User: The target is 30S ribosomal protein S24e from Bacteroidota: MKKESKILTLHPEGKKGVNISLTRYEQIKKFIIDTVRTKKEISFGALADLAVSKLTGKFDGKVTWYIVTVKLDLEARRMIERIPGTSPHQLRIPAKKPTDPKK
The starting antibody Fv, numbered sequentially along each chain, is: VH: EVKLEESGGGLVQPGGSMKLSCVASGIKFKVREMSWVRQSPEKGLEWVAEIRKNPNGVATHYAASVKGRFTISRDDSKSSVYLQMNNLRPEDTGIYYCTTIASYIPNKHYWGQGTSLTVSS VL: DIVLTQSPASLAVSLGQRATISCRASESIDGGDFNYFNWFQQRPGQPPKLLIYATSNLLSGVPARFSGSGSGTDFSLNIHPMEEDDTAMYFCQQLDFDSQTFGGGTKLEIK

Backbone model:
């Protein structure tokens, strides 16, 4: 019997995350990353609207809950970032950074 | 403009049944998670039930106080959500609101005007 | 389920003064930018209407005299200066993964 793998999400402020299905996390992560990359810049509200439109009926879970939860995780992992000074805040893929070697 | 319009409330005896309807306009109903919330002077606001679409049909969830007695359903072709209420009790009395459960996204938190249900002899 | 305890149940405030409504959660509510804690206003004969989402963020069109704050288990709604249009019931709400709970409500009126 195969048990569903889980992931503990991160939070940008270091708060306690939630333990969710890895399969569902990866589906939402892919959606967010692909959308932010394609749009180059998108507000969180527009991202959530798109997620509801495209994933409802295809995703097994509350789309809006997962979008918020995984968006916070991806920000904490610096896979997406807020564009400073925007209101409503805009999201983008961060520019590549040099690896910070441990010395 | 978003509108949620409830109907079907009224007076019913304990043990009776009633079906509430809610018709939505101004939203993409097929993609919306829908819920019922009721309000009474004694209990205030109380979430009752929700329905969302999933890959295999619909997923439903119910408050413990109504589970086994109430059934939520939807008809996407009519942009409508329904609440079938069986074995009604006096404590089910209240105003029943149709709402969207996109409450995690603040601009999508819509409420109807409510329909009144009275369960009394 | 998380229980929300709202206080006071009724509050009368002089025009122009500060009204403060408290909401205490039975468990800590953590949510970052989208902590799952909201405030609603309900005028007589109308459905509830969202005022503040994620603890402190005013919904578009809500006057700046409204503010929200809090963390963990203790949350508050402030209205300053109090105006006649602010006479209403106020409810706090938390959203869990597959459920919602509301506070018991506070009736706010002009003294």
């Amino acid at each position: 019997m195969k048990k569903e793998s889980k992931i503990l999400t991160l939070h940008p402020e270091g708060k306690k995350g939630v333990n969710i299905s890895l399969t569902r996390y990866e589906q939402i992560k892919k959606f967010i990353i692909d959308t932010v990359r394609t749009k180059k810049e998108i507000s969180f509200g527009a991202l959530a609207d798109l997620a509801v439109s495209k994933l409802t009926g295809k995703f097994d879970g509350k789309v809006t809950w997962y979008i918020v939860t995984v968006k916070l995780d991806l920000e904490a992992r610096r896979m997406i970032e807020r564009i400073p000074g925007t209101s409503p805040h805009q999201l983008r893929i961060p520019a590549k950074k040099p690896t910070d070697p441990k010395k | 403009e978003v509108k949620l319009e409830e109907s079907g409330g009224g007076l019913v005896q304990p043990g009776g049944s009633m079906k509430l309807s809610c018709v939505a306009s101004g939203i993409k109903f097929k993609v919306r998670e829908m819920s019922w919330v009721r309000q009474s002077p004694e209990k205030g606001l109380e979430w009752v039930a929700e329905i969302r679409k999933n890959p295999n049909g619909v997923a439903t969830h119910y408050a413990a106080s109504v589970k086994g007695r109430f059934t939520i359903s939807r008809d996407d072709s009519k942009s409508s959500v329904y609440l079938q209420m069986n074995n009604l009790r006096p404590e089910d009395t209240g105003i029943y609101y149709c709402t969207t459960i996109a409450s995690y996204i603040p601009n999508k938190h819509y409420w109807g005007q409510g329909t009144s249900l009275t369960v009394s002899s | 389920d998380i229980v929300l305890t709202q206080s006071p149940a009724s509050l009368a405030v002089s025009l122009g003064q500060r009204a403060t409504i408290s909401c205490r959660a039975s468990e800590s509510i953590d949510g970052g930018d989208f902590n799952y804690f909201n405030w609603f206003q309900q005028r007589p004969g109308q459905p509830p209407k969202l005022l503040i989402y994620a603890t402190s963020n005013l919904l578009s069109g809500v006057p700046a005299r409204f503010s929200g704050s809090g963390s963990g288990t203790d949350f508050s709604l402030n209205i300053h200066p109090m105006e006649e249009d602010d006479t209403a019931m106020y409810f706090c709400q938390q959203l869990d993964f597959d459920s919602q709970t509301f506070g018991g409500g506070t009736k706010l009126e002009i003294k």

Reply: All structures and binding outcomes here are computational predictions, and none has been measured.

User: Is VH p.Ile105Ser a favourable change for binding the target?

Reply: It is predicted to be neutral. In CDR-H3, isoleucine rests against target Ala48 and Thr64, whereas serine hydrogen-bonds to target Asp49. The antibody shifts: VL Asp30 gains a salt bridge to target Lys15, VH Lys108 loses one to target Asp49, and VH Val31 leaves target Val52. These effects may cancel. The starting Fv remains the working design.

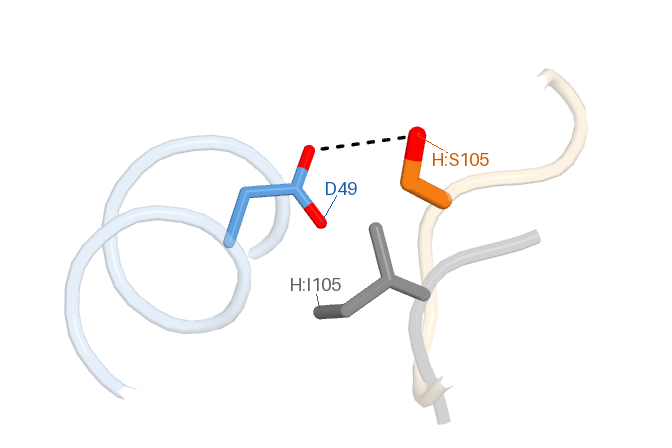
VH p.Ile105Ser beside target Asp49, with the old binder overlaid on the new pose, the old side chain gray, the new one orange and the target blue. Here and below, any dashes link polar atoms that lie close in one sampled model; some don't hold up in repeat predictions, and the text doesn't count them.

User: Say VH p.Val31Ile + p.Tyr104Leu goes into the binder. Gain, loss or no real change?

Reply: No real change is predicted, so neither is kept. In CDR-H1, VH Ile31 still meets target Thr56 but loses valine's backbone hydrogen bond to it and its packing on target Val52 and Ser53. In CDR-H3, VH Leu104 settles against hydrophobic target Phe44 and Val68, where tyrosine only grazes Thr64 and Val68. The pose moves and adds contacts, including a salt bridge from VH Glu33 to target Lys62, perhaps offsetting the losses.

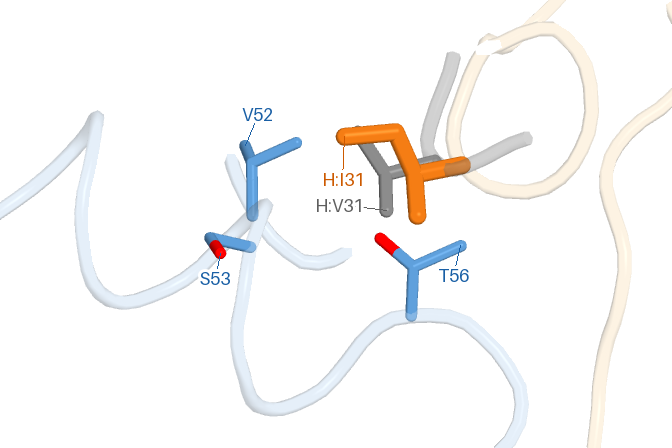
VH p.Val31Ile with target Val52, Ser53 and Thr56.

User: After VH p.Arg52Lys, does binding go down?

Reply: Yes, predicted binding goes down. This CDR-H2 arginine lies against target loop residues Gly61 and Lys62, and with lysine the complex cannot be modelled reliably. Positive charge alone seems insufficient here, and the working design keeps arginine.

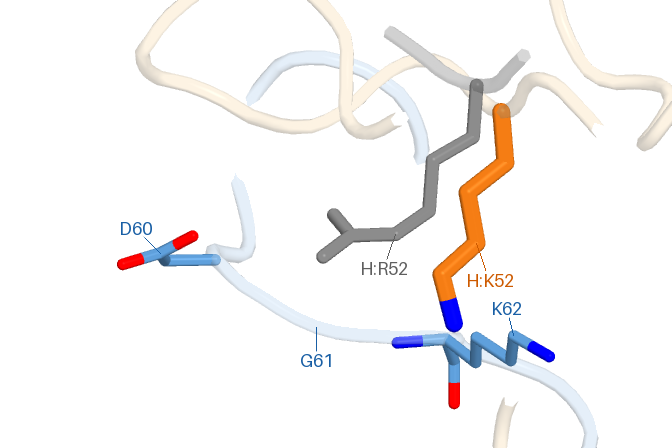
VH p.Arg52Lys overlaid on the earlier pose, with target Asp60, Gly61 and Lys62.

User: What is the expected outcome of VL p.Tyr36Phe relative to the working design?

Reply: Binding is expected to improve, and this becomes the working design. The CDR-L1 tyrosine contacts target Val68, while phenylalanine also reaches target Trp65. Removing the hydroxyl plausibly suits this hydrophobic helical surface. The pose also adjusts, bringing VH Ile105 against target Gly45 and Asp49, and VL Asp33 against target Arg82.

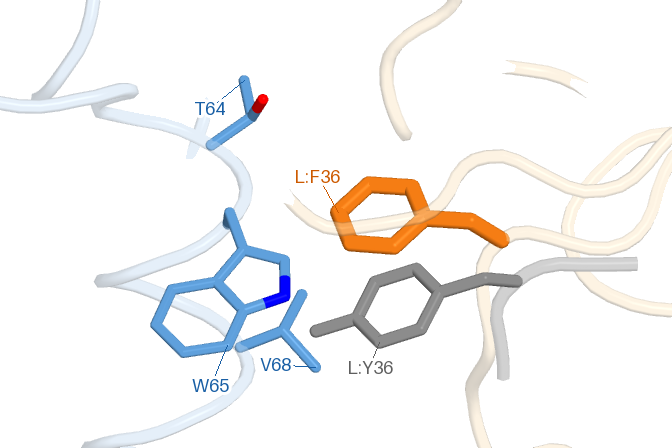
VL p.Tyr36Phe with target Thr64, Trp65 and Val68, the old binder overlaid on the new pose.

User: With VL Phe36 in place, is VH p.Arg52Lys favourable?

Reply: No, it is predicted to be strongly unfavourable and is dropped. Here arginine lies along target Gly61 and Lys62 and hydrogen-bonds to the Gly61 backbone. Lysine again yields no dependable pose, possibly because its small amine cannot replace the broad, flat guanidinium group.

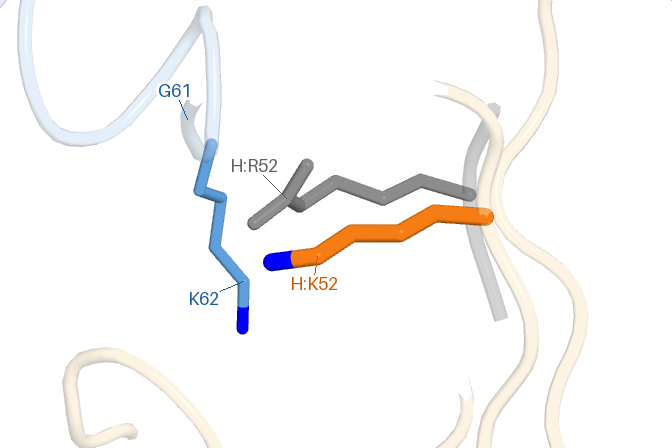
VH p.Arg52Lys with target Gly61 and Lys62.

User: Suppose the binder carries VL p.Asp96Asn. Gain, loss or no real change?

Reply: No real change in computed binding. The CDR-L3 aspartate only brushes target Lys62 and Trp65, and asparagine makes no lasting contact. The charge appears to matter little, and aspartate stays.

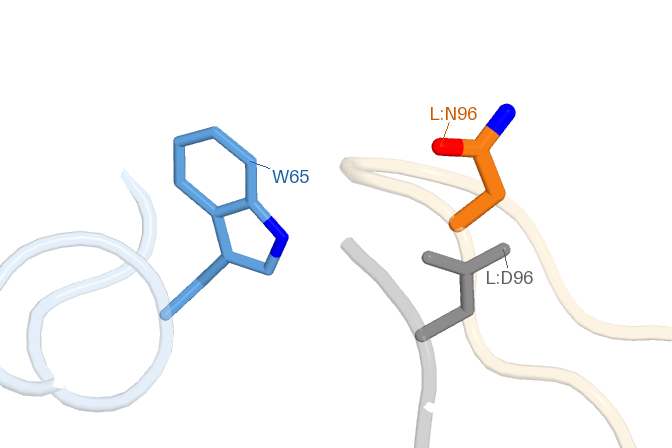
VL p.Asp96Asn with target Trp65.

User: Does binding fall with VH p.Arg52Tyr?

Reply: No, it is predicted to rise, and tyrosine joins the working design. It keeps the packing on target Gly61 and Lys62 without arginine's hydrogen bond, while VH Ile105 loses touch with target Gly45 and Asp49. The contacts alone do not explain the gain. One inference is that this loop prefers a flat group, which tyrosine and arginine have and lysine lacks.

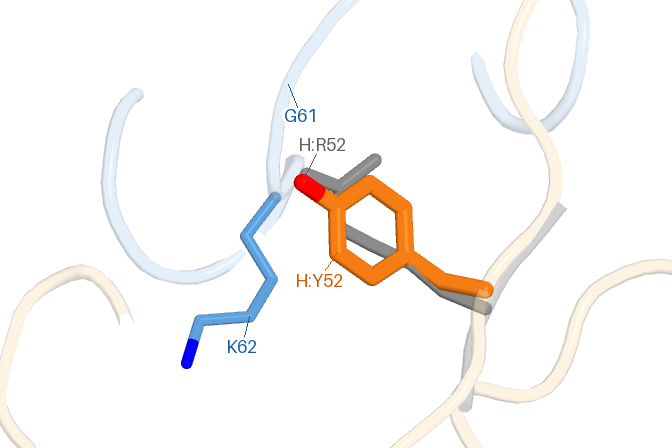
VH p.Arg52Tyr with target Gly61 and Lys62.

User: Give the expected outcome of VH p.Val31Asn + p.Tyr52Thr + p.Asn54Glu.

Reply: Binding is expected to be greatly impaired, so the working design stands. Beforehand, VH Val31 meets target Val52 and Thr56, VH Tyr52 covers target Gly61 and Lys62, and VH Asn54 skims target Gly57, Phe59 and Asp60. The new design cannot be placed with confidence. Losing hydrophobic packing or putting glutamate near target Asp60 could hurt, but no single change can be blamed.

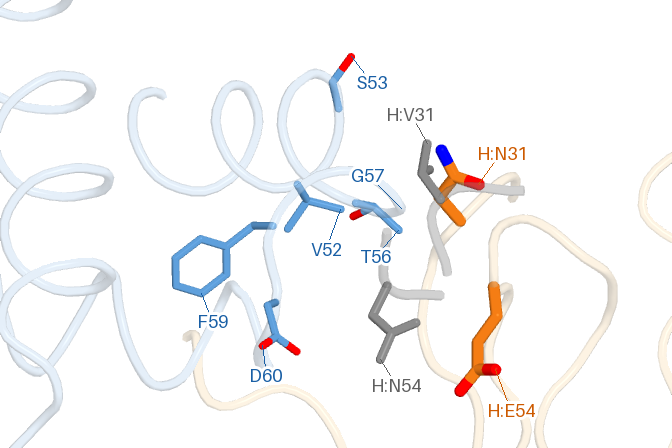
VH p.Val31Asn + p.Asn54Glu with target Val52, Ser53, Thr56, Gly57, Phe59 and Asp60.

User: Would VH p.Pro55Asn favour binding?

Reply: It is modelled as neither favourable nor harmful, and is not kept. The CDR-H2 proline lies along the target loop from Gly57 to Asp60. Asparagine gives up target Gly57 but gains a backbone-to-backbone hydrogen bond with target Phe59, apparently an even trade.

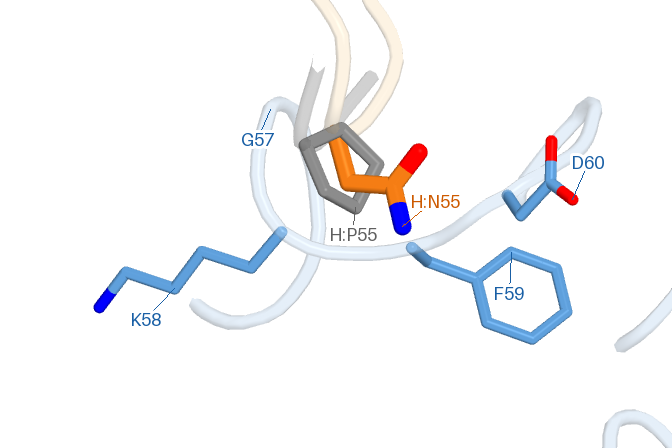
VH p.Pro55Asn with target Gly57, Lys58, Phe59 and Asp60.

User: Say VL p.Gly32Asn is introduced. Gain, loss or neither?

Reply: Neither, by prediction, so glycine stays. Neither residue holds a contact with the target from this CDR-L1 position. The pose shifts and VL Phe36 parts from target Trp65, without an evident cost.

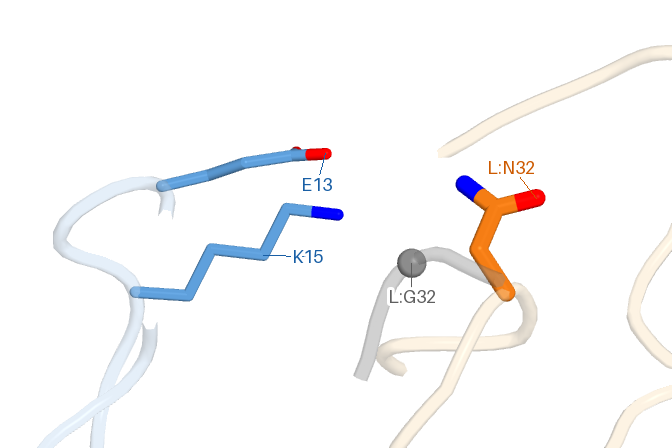
VL p.Gly32Asn with target Glu13 and Lys15.

User: After VH p.Lys53Arg + VL p.Gly32Val + VL p.Phe97Glu, does binding drop?

Reply: No, predicted binding goes up, and all three are carried forward. In CDR-H2, VH Arg53 rests on target Gly57, which lysine only grazes. VL Val32 reaches target Thr69, where glycine offers no side chain. In CDR-L3, VL Glu97 keeps the backbone hydrogen bond to target Lys62, adds packing against target Trp65 and Tyr66, and hydrogen-bonds to that tyrosine, a natural partner for a carboxylate. Each may help, but their shares cannot be separated.

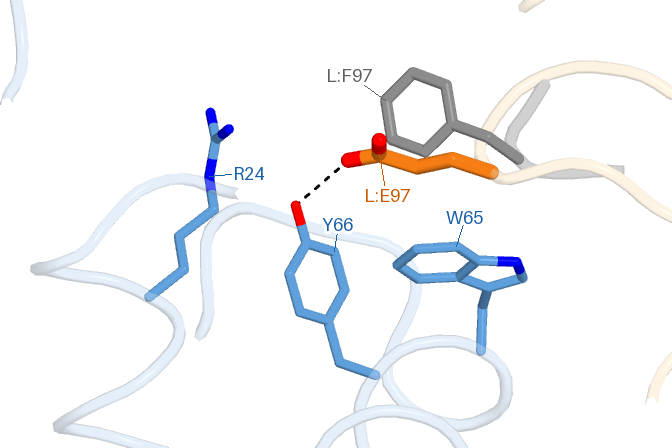
VL p.Phe97Glu with target Arg24, Trp65 and Tyr66.

User: How is VH p.Pro55Lys + VL p.Asn35Ser expected to compare with the working design?

Reply: Binding is expected to improve, and both changes are kept. VH Lys55 retains target Lys58, Phe59 and Asp60, trading proline's contact with target Gly57 for a main-chain hydrogen bond with Phe59. In CDR-L1, VL Ser35 skims target Val68 and Leu72 as asparagine does, but no longer His11. VL Val32 also gains target Trp65. Since VH Asn55 makes the same hydrogen bond without benefit, that bond alone is unlikely to explain the result, and neither change can take sole credit.

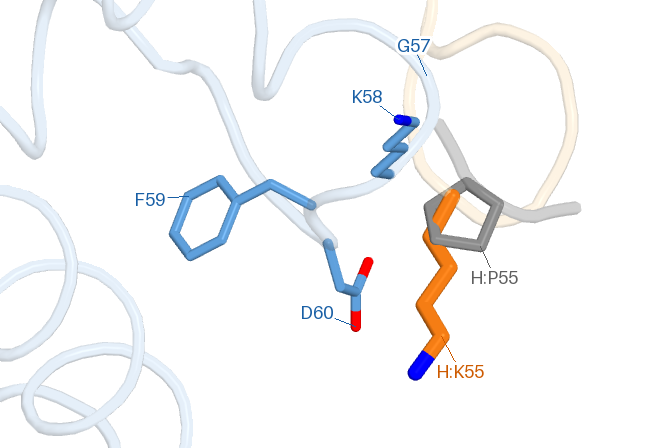
VH p.Pro55Lys with target Gly57, Lys58, Phe59 and Asp60.

User: Is VH p.Ala102Ile a favourable change?

Reply: It is computed to be neutral, so alanine stays. Isoleucine reaches target Thr64 from CDR-H3, where alanine has no regular partner. Target Asp49 also gains packing from VH Ile105 and a salt bridge from VH Lys108. Why these additions bring no benefit is unclear.

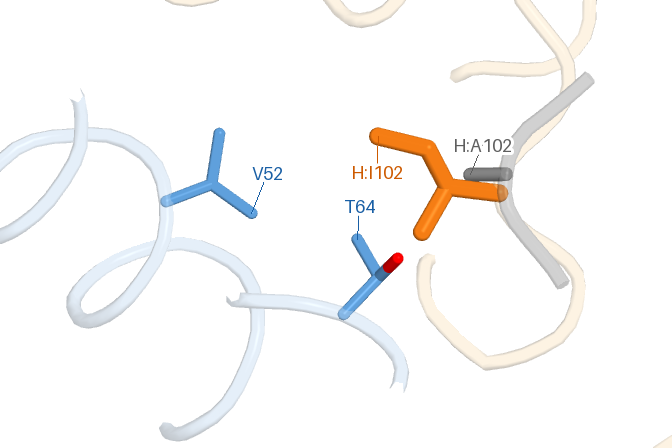
VH p.Ala102Ile with target Val52 and Thr64.

User: Suppose VH p.Val31Leu goes in. Gain, loss or no real change?

Reply: No real change is predicted, and valine is retained. Leucine keeps target Thr56 and swaps target Val52 for Ser53, while VH Tyr104 loses target Thr64. A somewhat larger aliphatic side chain seems tolerated here.

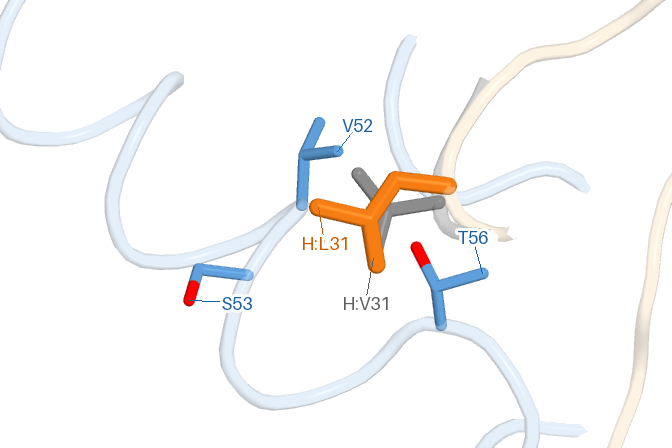
VH p.Val31Leu with target Val52, Ser53 and Thr56.

User: Does binding go down after VH p.Val31His + p.Arg53His?

Reply: Yes, predicted binding falls sharply, and the pair is discarded. Valine's packing on target Val52 and Thr56 and arginine's on target Gly57 dwindle to glancing contacts. VH Tyr104 also loses target Val68, and VL Val32 loses target Trp65 and Thr69. One or both rings may fit poorly where the target helix turns into a loop, loosening the wider interface.

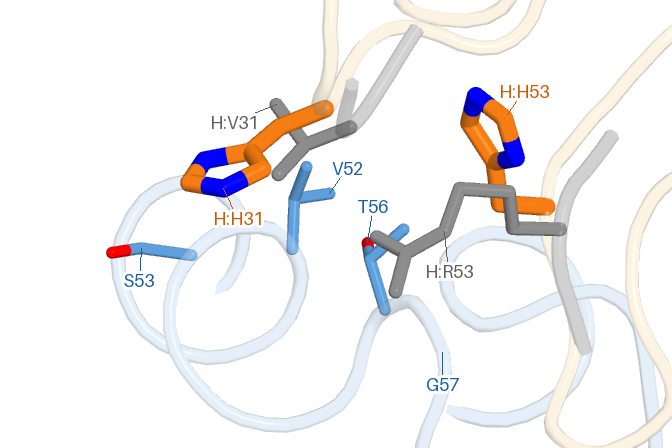
VH p.Val31His + p.Arg53His with target Val52, Ser53, Thr56 and Gly57.

User: Report the expected outcome of VH p.Lys28Ala + p.Ser103His.

Reply: Binding is expected to be comparable, so the working design stands. In CDR-H1, alanine gives up lysine's faint contact with target Ser53. In CDR-H3, histidine brushes target Thr64, where serine has no stable contact. VL Val32 slips off target Trp65, but both changed positions appear peripheral.

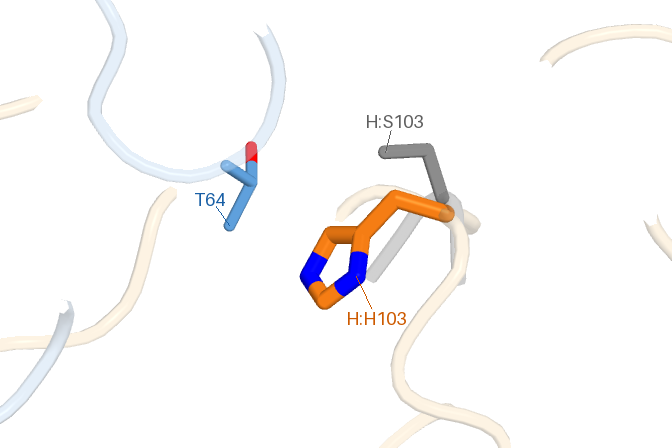
VH p.Ser103His with target Thr64.

User: Which design is best overall?

Reply: It combines VH p.Arg52Tyr + p.Lys53Arg + p.Pro55Lys with VL p.Gly32Val + p.Asn35Ser + p.Tyr36Phe + p.Phe97Glu. Its predicted binding is far better than the starting Fv's, and its interface is modelled with confidence.
Its sequence is: VH: EVKLEESGGGLVQPGGSMKLSCVASGIKFKVREMSWVRQSPEKGLEWVAEIYRNKNGVATHYAASVKGRFTISRDDSKSSVYLQMNNLRPEDTGIYYCTTIASYIPNKHYWGQGTSLTVSS VL: DIVLTQSPASLAVSLGQRATISCRASESIDGVDFSFFNWFQQRPGQPPKLLIYATSNLLSGVPARFSGSGSGTDFSLNIHPMEEDDTAMYFCQQLDEDSQTFGGGTKLEIK

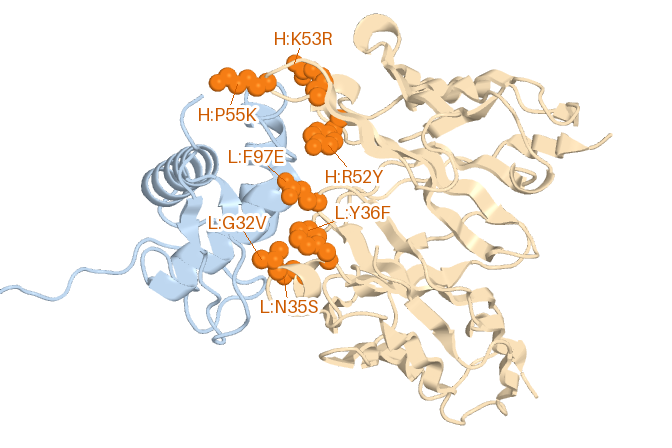
The whole final complex, with the target pale blue, the binder pale orange and side chains that differ from the start as orange spheres.

User: What does this target want from a binder?

Reply: The predictions most clearly favour two aromatic residues: VH Tyr52 against target Gly61 and Lys62, and nonpolar VL Phe36 against target Trp65 and Val68. Around them, VH Glu50 pairs with target Lys62, VH Glu33 hydrogen-bonds to target Thr64, and VH Tyr104 and Ile105 cover the helical surface around target Ala48. An aliphatic residue at VH 31 suits the patch around target Thr56.

As groups, the predictions also favour VH Arg53 with VL Val32 and Glu97, and VH Lys55 with VL Ser35. These engage the target loop from Gly57 to Asp60 and the helix bearing Trp65, Tyr66 and Thr69.

They disfavour lysine at VH 52, paired histidines at VH 31 and 53, and the combination of VH Asn31, Thr52 and Glu54. Extra contacts alone, such as those to target Asp49, do not reliably improve predicted binding.